Practice problems on an antibody Fv and the HTH dtxR-type domain-containing protein

The target is the HTH dtxR-type domain-containing protein from the Terrabacteria group.

Target sequence: MIKLTPSQEDYLETIYLEAEKNGCAKVTDIAKLLDVKKASVTGALSSLCEKGLINYAPYAPITLTAEGEKEAKKILQRHEVMSVFLKNILHLSEDESTLNACRMEHIMTEEMFSRIKSFSAFIQDYCSKNQDFSRQIENLYK

Starting antibody, heavy (H:) and light (L:) variable domains, each numbered sequentially from 1: VH: EVQLQESGPSLVKPSQTLSLTCSVTGDSITIGFWNWIRKFPGNKLEYMGYIRVYGRIYYNPSLESRISITRDTSKNQYYLQLNSVTTEDTATYFCARLSPYGPSGYWGQGTTLTVSS VL: QAVVTQESALTTSPGETVTLTCRSSTGAVTTDNYANWVQEKPDHLFTGLIGGTSDRIPGVPARFSGSLIGDKAALTITGAQTEDEAIYFCALKYGDDLVFGGGTKLTVL

Predicted starting complex, target first:
Amino acid sequence: MIKLTPSQEDYLETIYLEAEKNGCAKVTDIAKLLDVKKASVTGALSSLCEKGLINYAPYAPITLTAEGEKEAKKILQRHEVMSVFLKNILHLSEDESTLNACRMEHIMTEEMFSRIKSFSAFIQDYCSKNQDFSRQIENLYK
Amino acid sequence: EVQLQESGPSLVKPSQTLSLTCSVTGDSITIGFWNWIRKFPGNKLEYMGYIRVYGRIYYNPSLESRISITRDTSKNQYYLQLNSVTTEDTATYFCARLSPYGPSGYWGQGTTLTVSS
Amino acid sequence: QAVVTQESALTTSPGETVTLTCRSSTGAVTTDNYANWVQEKPDHLFTGLIGGTSDRIPGVPARFSGSLIGDKAALTITGAQTEDEAIYFCALKYGDDLVFGGGTKLTVL
């Protein structure tokens, strides 16, 4: 398991989201997004590169390795898993979902997140193929 | 230059919801970290939480049941709501651009809010 | 919960070098605590000085510097000026949380 500092997690997440949007990440954009100096960005990029998480070389675009993409998705999934579960499976309001997501994220294990993700995906798929079941779920929460 | 300005009521009754607005000029609230801090009588500062790039939020655990931080990127404003206030919530409230990782420290002028019957 | 401790008051004179410290109840302060220093002048005028332990915020006079000294974060004012009379707060990061110290009242006589 690769150990990242909170700062390194933020950099890796930012690189992933910028690469998803633009095909690659840029030092100037990362510095702007995270409100840090460009020298701090280049130091963080070097560290992430040494860990095998990004491709970082002079005059080349910044992209993720396969392992970097895997780690970035884990970081992002903590937020998305909770959003999907609370909003789409439990049908909670935005306010109720935000409150409970904040409380739950800090205490849950990786196994718990993994199982919530799998359960949510299964239920969403089943509901999309079975409108009677979908209506039963809505009635359950009434 | 980044400037932040708090606005909202100066007096709120116990059990009501405190609502404050931070208006930001000079940069977009879609980047960086946008924070709420309050200063109590007696000079104690309390970090309340943030909304950051990609819309992620953090709330101080001591406030987690009562606090909400949201934003409207089209107005370049972000907001604080604090539910079920008591006289212990009487403080000067600041919005601030504070990066936890780097050299950012732009503060609003503060707005004093009194919770009183 | 972590407690951040600062000197309650310090006195210096114009032209002198003074160092304010910031201690963590959880152990030695490191660069992972991303020490921040802010100045408060009368009527709640807060101005950021240092972030990320040692990074001076743009526009802050060069006489302000941040560092780690021993187990503490430190703000050093080299050649203090009368306008530096203020309250100085440090803040230390613990995960996503930020914890402020009680502030140091600096008097410049």

Every structure and binding outcome here is computed, not measured in a laboratory.

Problem: The starting antibody is the first working design. The mutation H:R56M is in CDR-H2, where R56 forms a salt bridge with the target's E13 and packs against its H79. Would the H:R56M variant be a stronger or a weaker candidate for binding the target?

Solution: Weaker, by prediction, so R56 stays. The model finds no reliable placement for the variant, which leaves no new contacts to read. A likely reason is charge: methionine is neutral and cannot pair with E13.

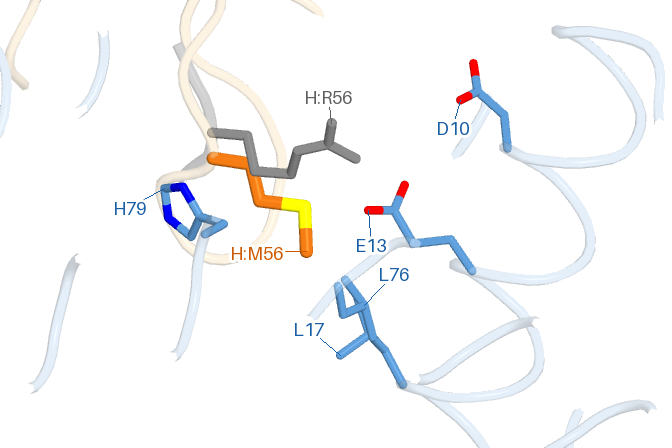
H:R56M, with the old side chain in gray, the new one in orange and the target's D10, E13, L17, L76 and H79 in blue. Only one of the repeated predictions is pictured each time, with dashes for its possible hydrogen bonds; the description keeps to bonds found in a majority of the models.

Problem: This design carries two mutations, H:I31M in CDR-H1 and H:S99M in CDR-H3. I31 packs against the target's K32 and L33, and S99 sits against its D35. Is this pair something I'd regret ordering, binding-wise?

Solution: Probably; predicted binding gets worse, and the working design stands. Again the model gives no trustworthy pose. The two mutations came together, so neither can be blamed alone.

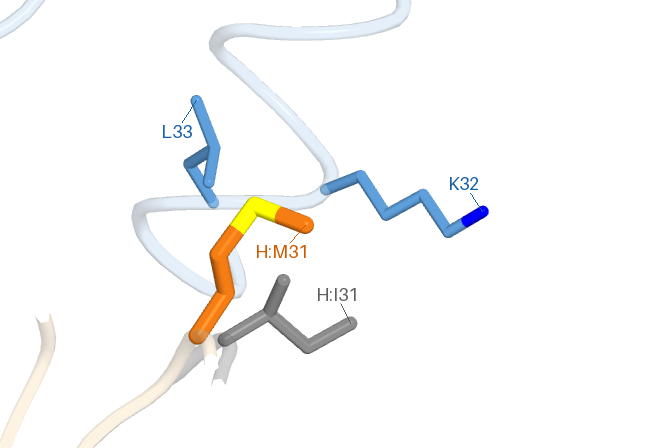
H:I31M laid onto the earlier design's pose, with the target's K32 and L33.

Problem: H:S99R places a long, positively charged side chain where the small S99 of CDR-H3 rests against the target's D35. How would H:S99R change the interaction with the target?

Solution: It would weaken it, the model predicts, and S99 is kept. Opposite charges might have been expected to help, but no dependable pose emerges. Perhaps the arginine is simply too large for this spot.

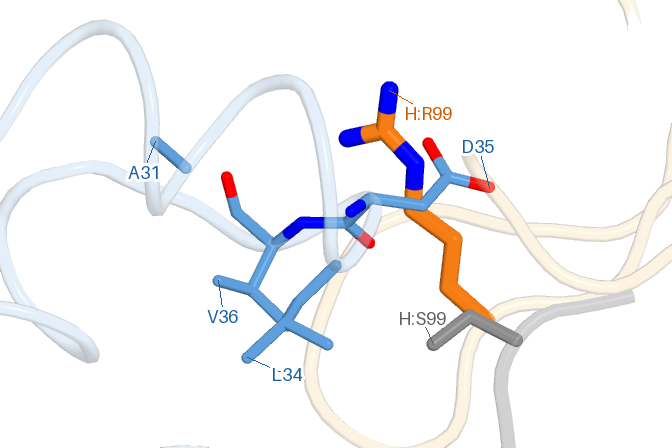
H:S99R laid onto the earlier design's pose, with the target's A31, L34, D35 and V36.

Problem: L:D96R is in CDR-L3. D96 has no steady contact with the target, and the mutation swaps its negative charge for a positive one. Would the L:D96R variant be a stronger or a weaker candidate for binding the target?

Solution: Far stronger, according to the prediction, and it becomes the working design. R96 packs against the target's P6 and forms salt bridges with E9 and D10. On the heavy chain, F33 now packs on L34, R52 adds a salt bridge with E13, and Y54 packs on T14. The likely reason is opposite charge: arginine suits this acidic patch.

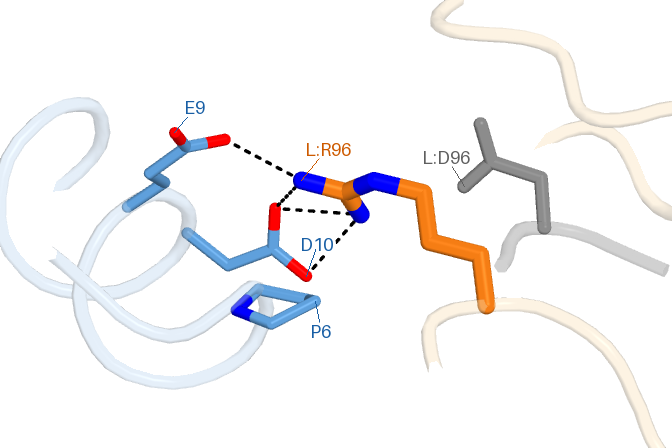
L:D96R beside the target's P6, E9 and D10.

Problem: Two mutations come together here, H:R52N in CDR-H2 and L:D97N in CDR-L3. R52 holds salt bridges with the target's D10 and E13, while D97 has no steady contact. Is this pair something I'd regret ordering, binding-wise?

Solution: Probably; binding is predicted to get worse, and the mutations are dropped. N52 makes no steady contact, nor does N97. H:I31 loses its packing on L33, H:Y54 loses its H-bond to E18, and H:Y59 moves from C102 to R103. The missing charge at position 52 may explain much of this, but the pair alone cannot prove it.

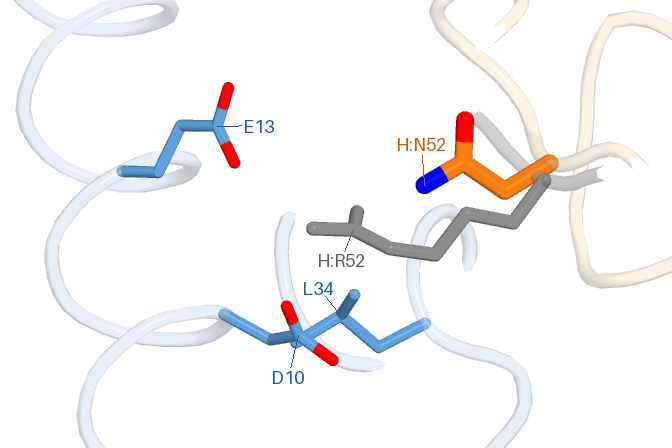
H:R52N near the target's D10, E13 and L34.

Problem: H:V53L and H:Y54N change neighbors in CDR-H2. V53 packs on the target's L33; Y54 packs on T14 and L17 and H-bonds to E18. How would this pair change the interaction with the target?

Solution: It would weaken it greatly, by the model's estimate, so both original residues remain. No confident placement is found. Asparagine lacks tyrosine's aromatic ring, which may matter, but this design does not separate the two mutations.

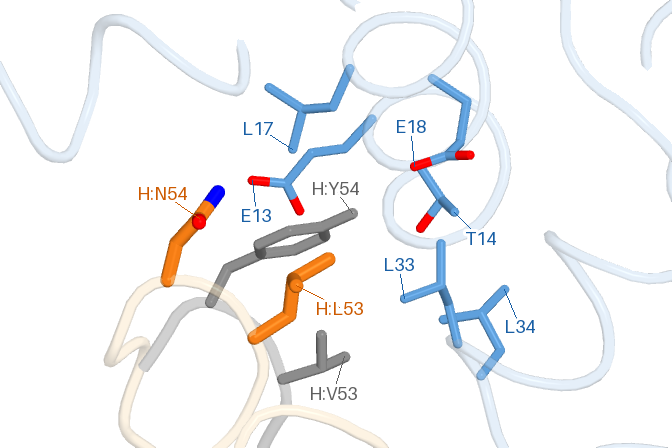
H:V53L and H:Y54N near the target's E13, T14, L17, E18, L33 and L34.

Problem: H:R52N now appears alone, with L:D97 left as it was. R52 still bridges the target's D10 and E13. Would the H:R52N variant be a stronger or a weaker candidate for binding the target?

Solution: Far weaker, the prediction says, and R52 stays. The model cannot place the complex confidently. Since R52N is the only change, the drop belongs to it, and the likely cause is the loss of a positive charge facing two acids. The earlier pair fell less far, so L:D97N may soften the damage, though it was never tried alone.

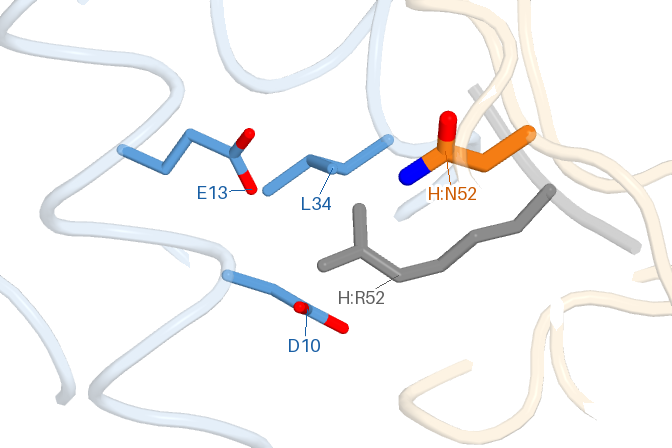
H:R52N as a single mutation, with the target's D10, E13 and L34.

Problem: H:V53L also gets a design to itself. V53, in CDR-H2, packs on the target's L33, and leucine is a slightly larger hydrophobic residue. Is H:V53L something I'd regret ordering, binding-wise?

Solution: Probably; predicted binding gets worse, and valine is retained. L53 actually packs on both L33 and L34, but H:Y59 loses its packing on C102. More hydrophobic contact at one position does not guarantee a better interface; perhaps the extra bulk disturbs the fit nearby.

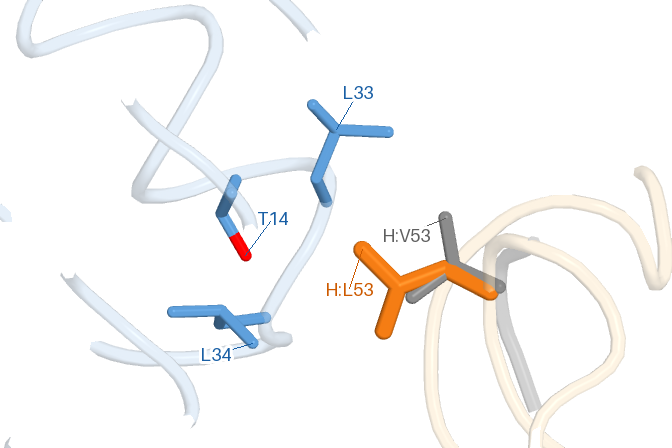
H:V53L with the target's T14, L33 and L34.

Problem: H:F33M is in CDR-H1, where F33 packs on the target's L34. The mutation keeps a hydrophobic side chain but removes the aromatic ring. How would H:F33M change the interaction with the target?

Solution: It is predicted to weaken it greatly, so F33 stays. No dependable pose is available to show what M33 would touch. The result suggests that the flat, aromatic phenylalanine is hard to replace with a flexible chain here.

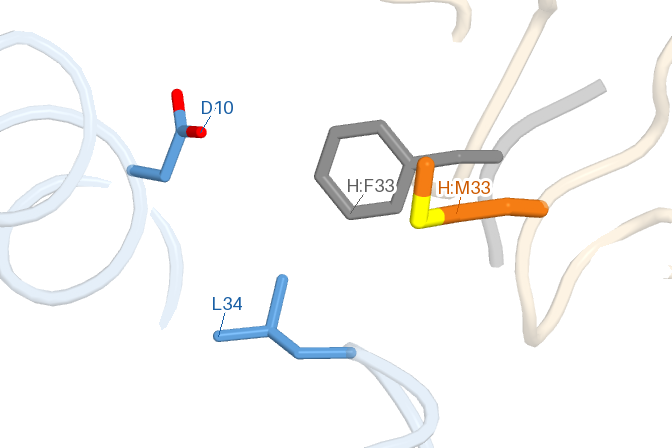
H:F33M with the target's D10 and L34.

Problem: This design combines H:G32S in CDR-H1 with H:P103G in CDR-H3. G32 shares a backbone-to-backbone H-bond with the target's L33, and P103 packs on K37. Would this double variant be a stronger or a weaker candidate for binding the target?

Solution: Stronger, it is predicted, and both mutations enter the working design. S32 keeps the backbone bond with L33 and adds packing and an H-bond to D35. G103 makes only slight contact with D35 and V36, and L:D55 loses its salt bridge with K37. Serine's polar side chain plausibly helps beside D35, but the gain belongs to the pair.

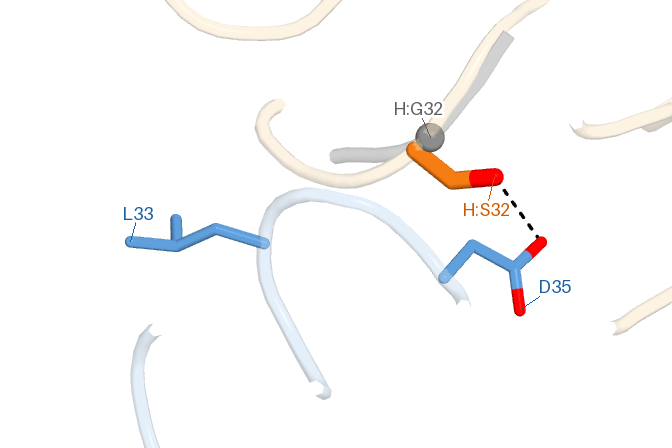
H:G32S with the target's L33 and D35.

Problem: H:S104V, in CDR-H3, replaces a serine that H-bonds to the target's D35 with a hydrophobic valine. Is H:S104V something I'd regret ordering, binding-wise?

Solution: Probably; the model expects worse binding, and S104 is kept. V104 only grazes D35, and H:S99 loses its H-bond to the D35 backbone. L:D55 regains its salt bridge with K37, apparently without making up the difference. Valine's side chain cannot form an H-bond, a poor match for an acid.

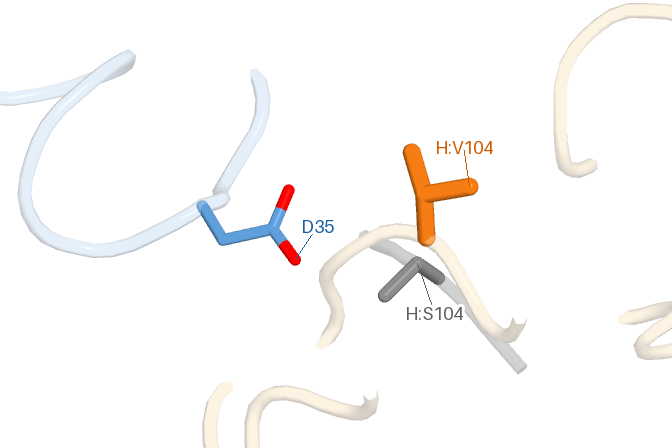
H:S104V beside the target's D35.

Problem: L:K93Q exchanges a positively charged residue in CDR-L3 for a neutral, polar one. K93 makes only marginal contact with the target's P6. How would L:K93Q change the interaction with the target?

Solution: It would strengthen it, by prediction, and Q93 joins the working design. Yet Q93 has no steady contact, and H:Y54 loses its H-bond to E18. The visible contacts do not explain the gain.

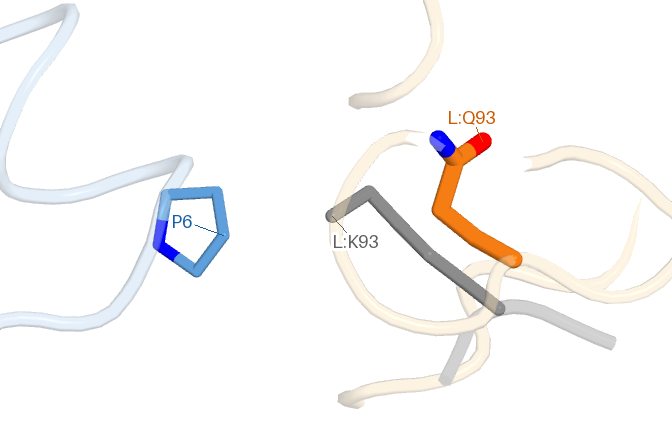
L:K93Q near the target's P6.

Problem: L:R96N changes the CDR-L3 arginine introduced earlier. R96 packs on the target's P6 and forms salt bridges with E9 and D10. Would the L:R96N variant be a stronger or a weaker candidate for binding the target?

Solution: Weaker, the model suggests, so R96 remains. N96 merely brushes H106. H:R52 loses its salt bridge with E13 and the H:S65 backbone loses its H-bond to R103, while H:Y101 gains packing on V36. Asparagine is polar but uncharged, so it probably cannot replace arginine's pull on the acids.

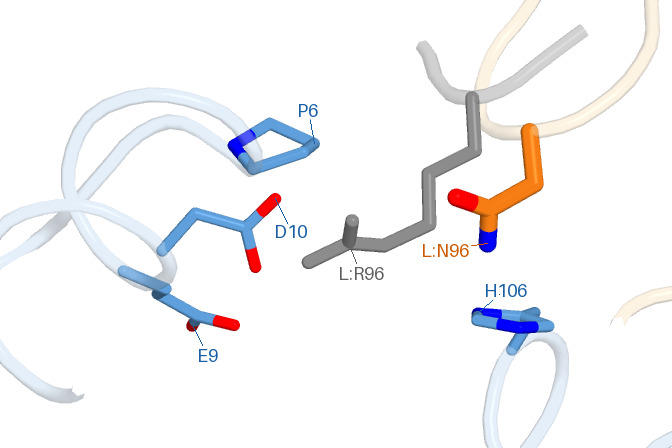
L:R96N with the target's P6, E9, D10 and H106.

Problem: L:D55N removes a negative charge from CDR-L2, where D55 packs on the target's K37. Is L:D55N something I'd regret ordering, binding-wise?

Solution: Not really; predicted binding is about the same, and the working design keeps D55. N55 still packs on K37. Backbone H-bonds to R103 shift, with those of H:E64 and H:S65 lost and one from H:I67 gained. The retained packing may be why little changes.

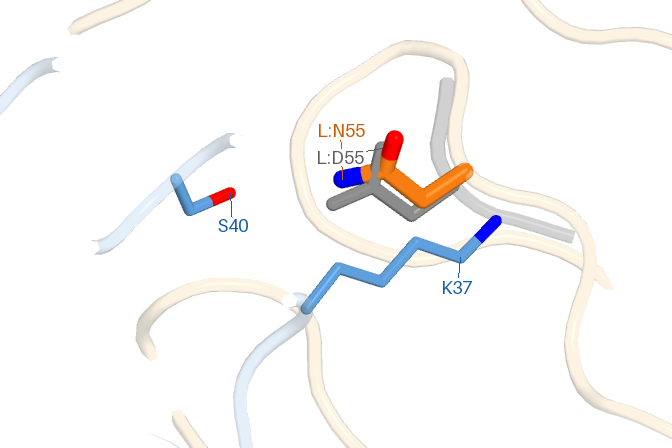
L:D55N with the target's K37 and S40.

Problem: H:S99Y puts a large aromatic residue in CDR-H3. S99 packs on the target's D35, and its side chain H-bonds to the backbone of L34 and D35. How would H:S99Y change the interaction with the target?

Solution: It would weaken it greatly, the prediction indicates, so serine stays. Y99 packs on V36 instead. H:Y101 gives up its packing and H-bond with D10 and turns to P6, though H:Y54 gains an H-bond to E18. The likely problem is size: a bulky residue displaces the small serine's contacts.

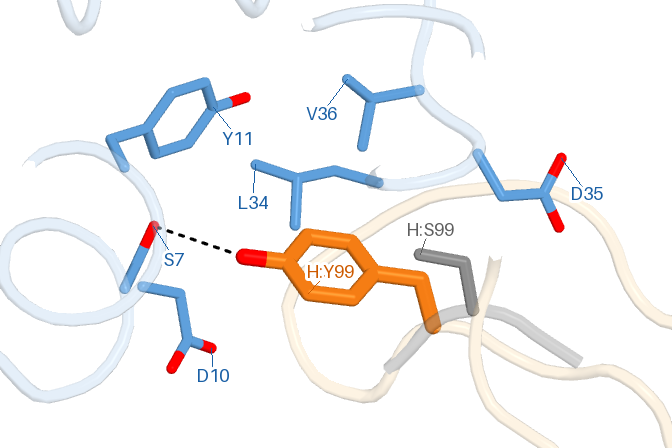
H:S99Y with the target's S7, D10, Y11, L34, D35 and V36.

Problem: H:Y54N in CDR-H2 is paired with L:D55N in CDR-L2. Y54 packs on the target's T14 and L17, and D55 packs on K37. Would this double variant be a stronger or a weaker candidate for binding the target?

Solution: Weaker, by the model's reckoning, and neither mutation is adopted. N54 barely reaches E13 and L17, while N55 still packs on K37. The H:E64 and H:S65 backbone bonds to R103 are lost, as they were with D55N alone. Since D55N alone changed little, Y54N is the likelier cause; asparagine has no aromatic ring to pack.

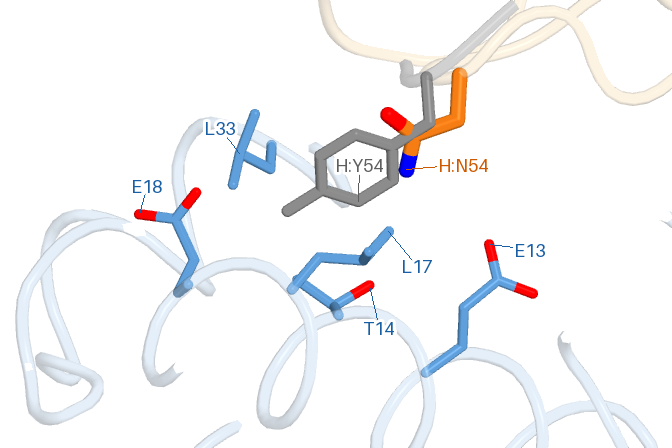
H:Y54N with the target's E13, T14, L17, E18 and L33.

The overall best is therefore the working design with H:G32S, H:P103G, L:K93Q and L:D96R. It is predicted to be far better than the starting antibody, with moderate confidence in its modelled interface.

Final antibody: VH: EVQLQESGPSLVKPSQTLSLTCSVTGDSITISFWNWIRKFPGNKLEYMGYIRVYGRIYYNPSLESRISITRDTSKNQYYLQLNSVTTEDTATYFCARLSPYGGSGYWGQGTTLTVSS VL: QAVVTQESALTTSPGETVTLTCRSSTGAVTTDNYANWVQEKPDHLFTGLIGGTSDRIPGVPARFSGSLIGDKAALTITGAQTEDEAIYFCALQYGRDLVFGGGTKLTVL

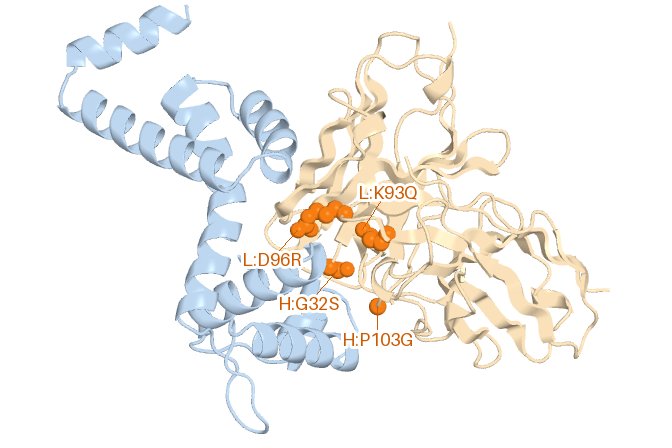
The whole final complex, with the target in pale blue, the binder in pale orange and the side chains that differ from the start as orange spheres.

What does this target want from a binder? The predictions favor positive charge facing its acidic helix residues E9, D10 and E13. Arginine is the best choice tried at H:52, H:56 and L:96, and neutral replacements there lose ground. L:96 gives the clearest gain.

Around the target's L33 and L34, the predictions favor F at H:33 and V at H:53; even hydrophobic substitutes do worse. Y at H:54 appears to supply useful aromatic packing on T14 and L17, though its replacement was tried only in pairs.

Near D35, they favor small, polar residues. S at H:104 does better than V, and S at H:99 does better than R or Y, with M also losing in a pair. S at H:32 looks promising, but its gain came together with H:P103G. L:55 tolerates either D or N, and the benefit of Q at L:93 remains unexplained.

The things to avoid, on these predictions, are neutralizing the arginines, crowding H:99, and assuming that a larger hydrophobic residue or an attractive charge must help.